# An antibody Fv against a death-on-curing family toxin

The starting design was an antibody Fv that rested its VH loops on a helical face of the target, a type II toxin-antitoxin system death-on-curing family toxin from Cytophagales. Nothing was measured: structures and outcomes alike came from computational prediction.

Target: MITYQEALEIHQTLLEAFGGASGVREEGLLQSALDRPFAGFGESEFYKTPAEKAGAILESVVKNYPFVDGNKRTGYVLMRLLLRQFGADLQATQDEKYDFVISVASGQIAFPKIAAWIQNKLIAKGAR

Starting design: VH: EVQLVESGGGLVQPGGSLRLSCAASGFNLLIHLIHWVRQSPGKGLEWVARIFAMEDYTRYADSVKGRFTISADTSKNTAYLQMNSLRAEDTAIYYCSRREEGDIPGFAYWGQGTLVTVSS VL: DIQMTQSPILLSASVGDRVTITCRASQDIDDELAWYQQRTNGSPRLLIYSATSLLSGVPSRFSGSRSGTDFTLTISSLQPEDIADYYCQQYDSLPLTFGAGTKVEIK

Numbering is sequential along each chain; binder residues are marked VH or VL, and all others are the target's. VH Ile31, Phe52 and Met54 covered a largely nonpolar patch including Ile10, Thr13, Leu14, Val77 and Leu81. Around it, VH Glu55 formed a salt bridge with Arg80, and VH Arg99 with Glu9 and Glu16.

## Round 1: VH Ile31 to valine, Gly102 to arginine

Valine in place of VH Ile31 and arginine in place of VH Gly102 lowered predicted affinity. The arginine gained a hydrogen bond to Gln5, but the shorter valine lost Glu6, and neighbouring VH His32 left Glu9. The lost packing may have outweighed the new bond.

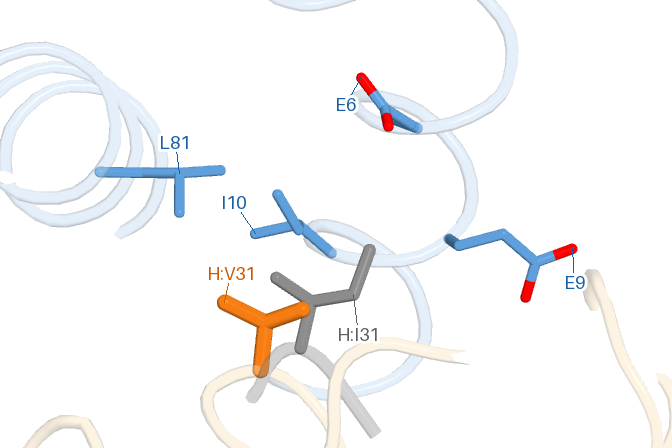
Valine in place of VH Ile31 near Glu6, Ile10 and Leu81, with the old side chain gray, the new one orange and target residues blue. Each close-up shows one of several predicted models, with close polar atoms joined by dashes; the text counts only contacts that most of the models share.

## Round 2: VH Tyr57 to glutamate, Glu101 to phenylalanine

With glutamate in place of VH Tyr57 and phenylalanine in place of VH Glu101, predicted affinity was higher, and both were carried forward. The phenylalanine packed against Glu9 where like charges had faced each other, probably relieving repulsion. VH Glu57 kept Phe18 but gave up Ala17, whose backbone now accepted a hydrogen bond from VH Arg50.

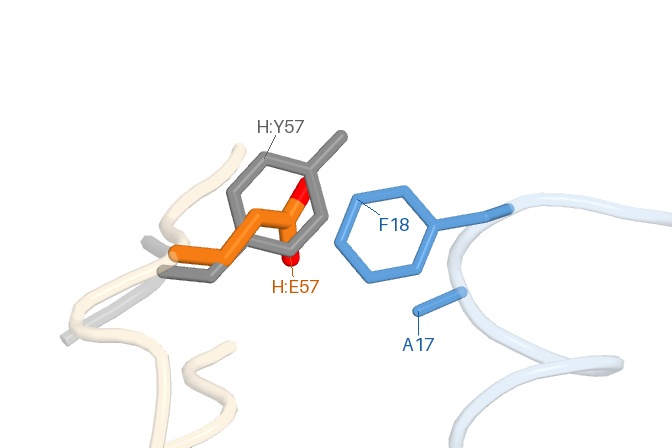
Glutamate in place of VH Tyr57, beside Ala17 and Phe18.

## Round 3: VH Leu30 to serine, Leu33 to lysine

Serine in place of VH Leu30 and lysine in place of VH Leu33 gave much lower predicted affinity. The complex could no longer be modelled reliably. The leucines had lain against Arg84 and against Thr13 and Glu16, respectively, and polar replacements may have supplied too little packing.

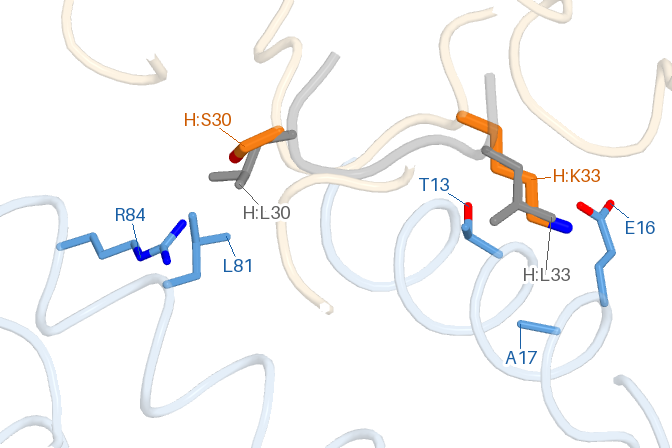
Serine in place of VH Leu30 and lysine in place of VH Leu33, with Thr13, Glu16 and Arg84.

## Round 4: VH Ile31 to alanine, Asp103 to glutamate

Predicted affinity was far lower with alanine in place of VH Ile31 and glutamate in place of VH Asp103. Alanine retained Ile10 and a backbone hydrogen bond to Thr13 but fell short of Leu81. Either acid only grazed the target, making lost hydrophobic bulk the likelier cause.

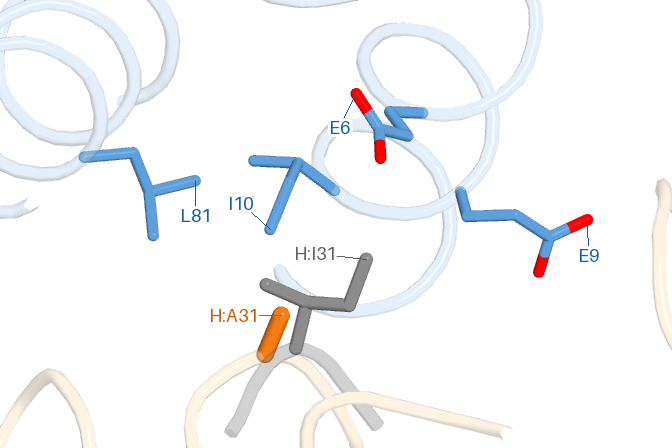
Alanine in place of VH Ile31, near Ile10 and Leu81.

## Round 5: VH Arg50 to glutamine, Phe52 to isoleucine

Glutamine in place of VH Arg50, with isoleucine in place of VH Phe52, sharply lowered predicted affinity. The hydrogen bond to the Ala17 backbone disappeared, and isoleucine reached Thr13 but not Leu14. A new salt bridge between VH Glu55 and Arg73 apparently could not compensate.

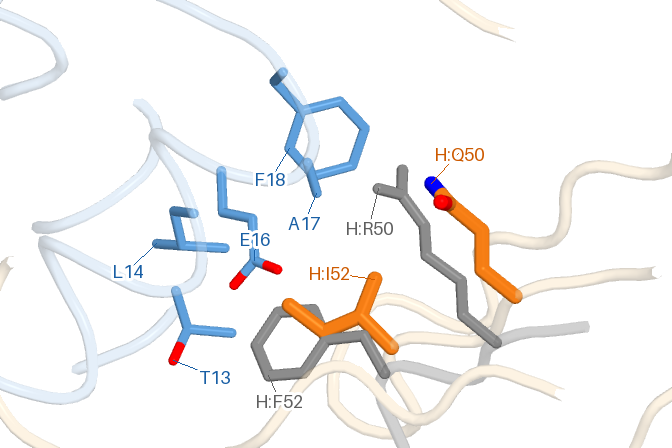
Glutamine in place of VH Arg50 and isoleucine in place of VH Phe52, with Thr13, Leu14 and Ala17.

## Round 6: VH Phe52 to leucine, Asp103 to glutamate

Leucine in place of VH Phe52 and glutamate in place of VH Asp103 left predicted affinity lower. Leucine also missed Leu14, while the glutamate stayed peripheral. Spanning Thr13 and Leu14 seemed to require an aromatic ring.

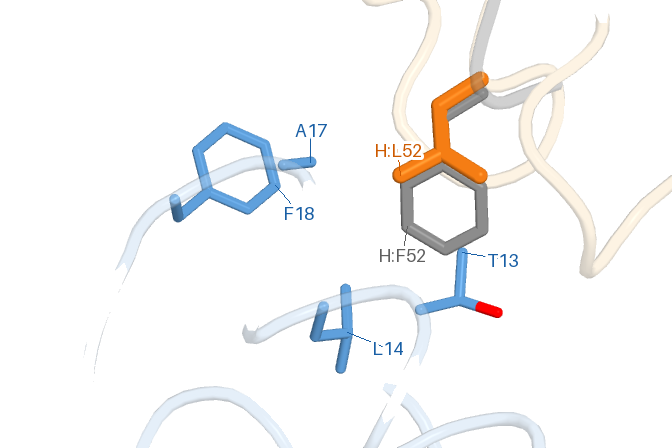
Leucine in place of VH Phe52, beside Thr13 and Leu14.

## Round 7: VH Leu30 to glutamate, His35 to tyrosine

Glutamate in place of VH Leu30 and tyrosine in place of VH His35 gave higher predicted affinity, and the pair was kept. Packing against Arg84 became a salt bridge, plausibly the main gain, since tyrosine, like histidine, only brushed Glu16. VH Phe101 also picked up Gln12 and Thr13, although VH Ile31 lost contacts.

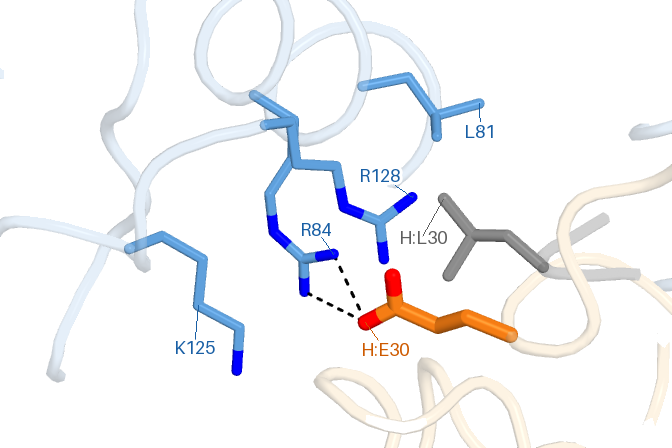
Glutamate in place of VH Leu30, near Leu81 and Arg84.

## Round 8: VH Glu30 to leucine, Arg99 to glutamate

Leucine in place of VH Glu30 and glutamate in place of VH Arg99 made predicted affinity lower than in the best design so far. The salt bridges to Arg84 and Glu16 both vanished, and VH Glu99 put a like charge beside Glu16. Either change could have been responsible.

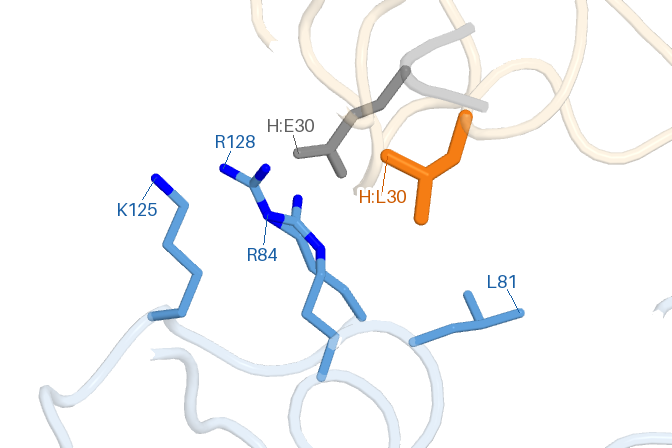
Leucine in place of VH Glu30, near Leu81 and Arg84.

## Round 9: VH Asn28 to tryptophan, Phe52 to tyrosine

Predicted affinity was higher with tryptophan in place of VH Asn28 and tyrosine in place of VH Phe52, and this became the best design so far. Asparagine had scarcely reached Arg128, whereas the broad indole lay against Leu81, Arg84, Gln85 and Arg128. Tyrosine preserved the ring's contacts with Thr13 and Leu14, so the added tryptophan surface probably mattered more.

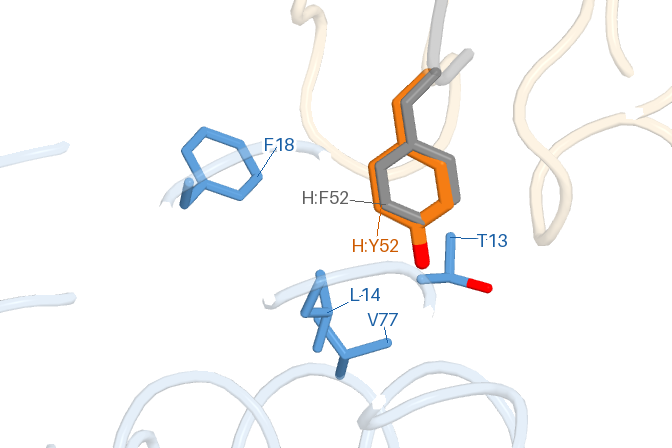
Tyrosine in place of VH Phe52, with Thr13, Leu14 and Phe18.

## Round 10: VH Leu33 to isoleucine, Phe101 to arginine

Isoleucine in place of VH Leu33 and arginine in place of VH Phe101 resulted in lower predicted affinity. Isoleucine kept its predecessor's contacts and added Ala17. The arginine, despite nearby acids, made only glancing contact with Gln5 and Glu9, suggesting that the ring's packing on Gln12, Thr13 and Glu16 was worth more than a positive charge.

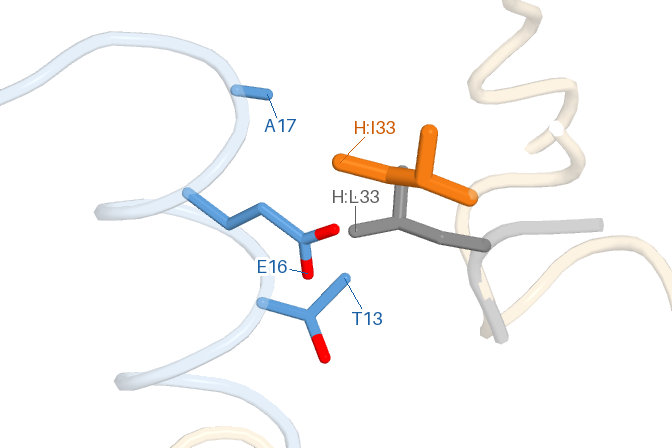
Isoleucine in place of VH Leu33, with Thr13, Glu16 and Ala17.

## Round 11: VH Glu30 to glutamine, Ile31 to threonine

With glutamine in place of VH Glu30 and threonine in place of VH Ile31, predicted affinity was lower. The salt bridge to Arg84 became a hydrogen bond, and the smaller, more polar threonine merely skimmed Leu81. Both may have contributed.

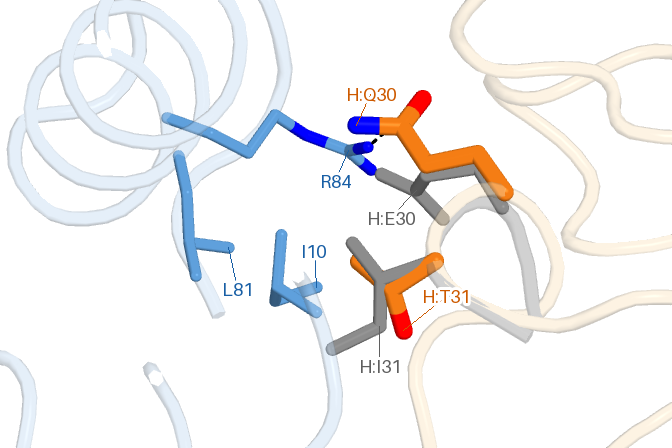
Glutamine in place of VH Glu30 and threonine in place of VH Ile31, with Ile10, Leu81 and Arg84.

## Round 12: VH Tyr52 to valine, VL Tyr91 to tryptophan

Valine in place of VH Tyr52 and tryptophan in place of VL Tyr91 gave far lower predicted affinity. No dependable binding geometry emerged. Losing the ring over Thr13 and Leu14 fitted earlier results, although enlarging VL Tyr91, which had hardly met Glu16, could also have hurt.

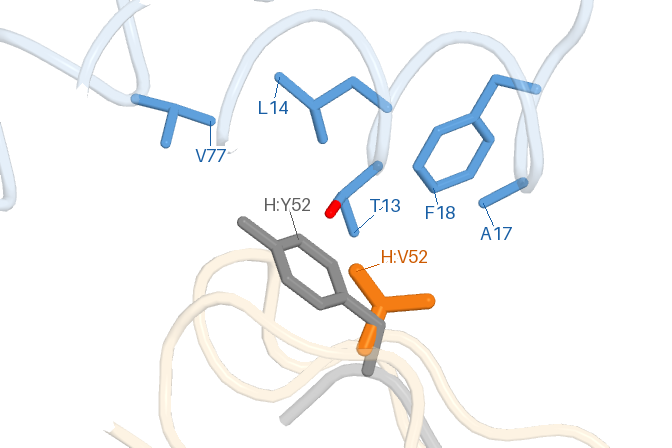
Valine in place of VH Tyr52, near Thr13 and Leu14.

## Round 13: VH Leu33 to isoleucine, Met54 to aspartate

Predicted affinity was much lower with isoleucine in place of VH Leu33 and aspartate in place of VH Met54. The Fv's placement became uncertain. Methionine had nestled among Val77, Arg80 and Leu81, where a short, charged side chain would probably be costly to bury. The isoleucine had already allowed a defined complex in round 10, casting more suspicion on aspartate.

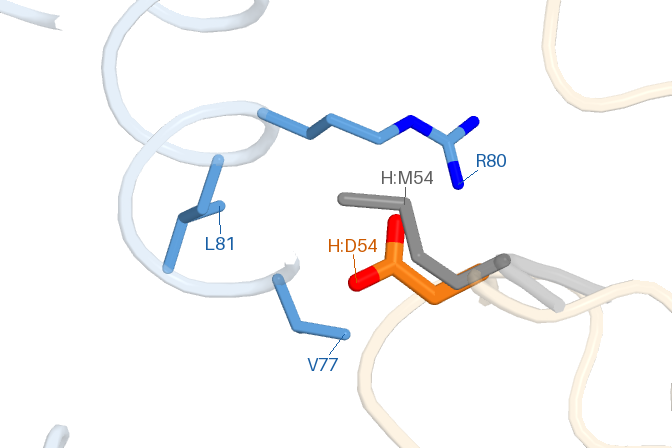
Aspartate in place of VH Met54, laid onto the earlier design's pose beside Val77, Arg80 and Leu81.

## Round 14: VH Leu33 to phenylalanine, VL Tyr91 to leucine

Phenylalanine in place of VH Leu33 and leucine in place of VL Tyr91 greatly lowered predicted affinity. With no trustworthy model of the complex, contacts could not explain why. The ring may have crowded Thr13 and Glu16, or VL Tyr91 may have supported the neighbouring loops.

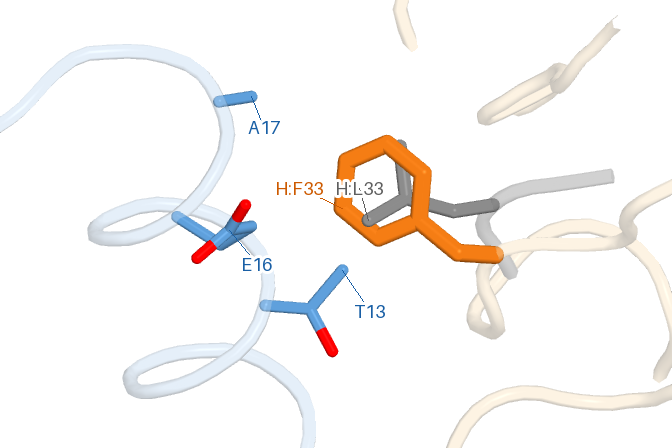
Phenylalanine in place of VH Leu33, with Thr13, Glu16 and Ala17.

## Round 15: VH Tyr35 to phenylalanine, Phe101 to asparagine

Phenylalanine in place of VH Tyr35 and asparagine in place of VH Phe101 left predicted affinity far lower. VH position 35 remained marginal to Glu16, while asparagine traded Gln12, Thr13 and Glu16 for Glu9 alone. The missing ring at VH position 101 was again the likelier cause.

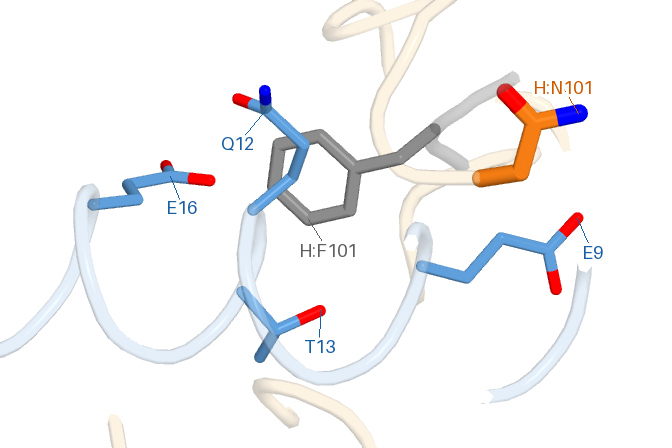
Asparagine in place of VH Phe101, with Glu9, Gln12, Thr13 and Glu16.

## The final design

The best design overall came from round 9, with a confidently modelled interface and far higher predicted affinity than the start. It carried VH Trp28, Glu30, Tyr35, Tyr52, Glu57 and Phe101, with VL unchanged.

Final design: VH: EVQLVESGGGLVQPGGSLRLSCAASGFWLEIHLIYWVRQSPGKGLEWVARIYAMEDETRYADSVKGRFTISADTSKNTAYLQMNSLRAEDTAIYYCSRREFGDIPGFAYWGQGTLVTVSS VL: DIQMTQSPILLSASVGDRVTITCRASQDIDDELAWYQQRTNGSPRLLIYSATSLLSGVPSRFSGSRSGTDFTLTISSLQPEDIADYYCQQYDSLPLTFGAGTKVEIK

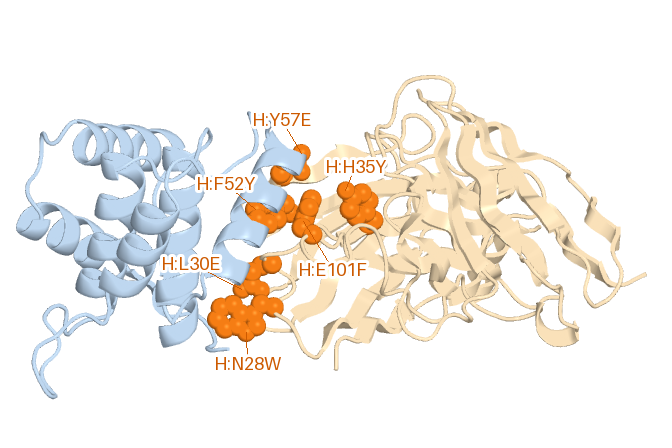
The final complex, with the target pale blue, the binder pale orange and side chains that differ from the start as orange spheres.

## What the target wants from a binder

Because substitutions came in pairs, individual preferences remain inferences. The predictions favored aromatic rings at three VH positions: 28 against Leu81 and Arg84, 52 across Thr13 and Leu14, and 101 over Gln12, Thr13 and Glu16. Between them, they favored keeping the hydrophobic VH Ile31, Leu33 and Met54. Around this core, the preferred designs matched the target's charges, pairing VH Glu30 with Arg84, VH Glu55 with Arg73 and Arg80, and VH Arg99 with Glu16.

The predictions argued against aliphatic side chains at VH 52, smaller ones at VH 31, polar ones at VH 101, charges at VH 33 or 54, and acids facing Glu9 or Glu16.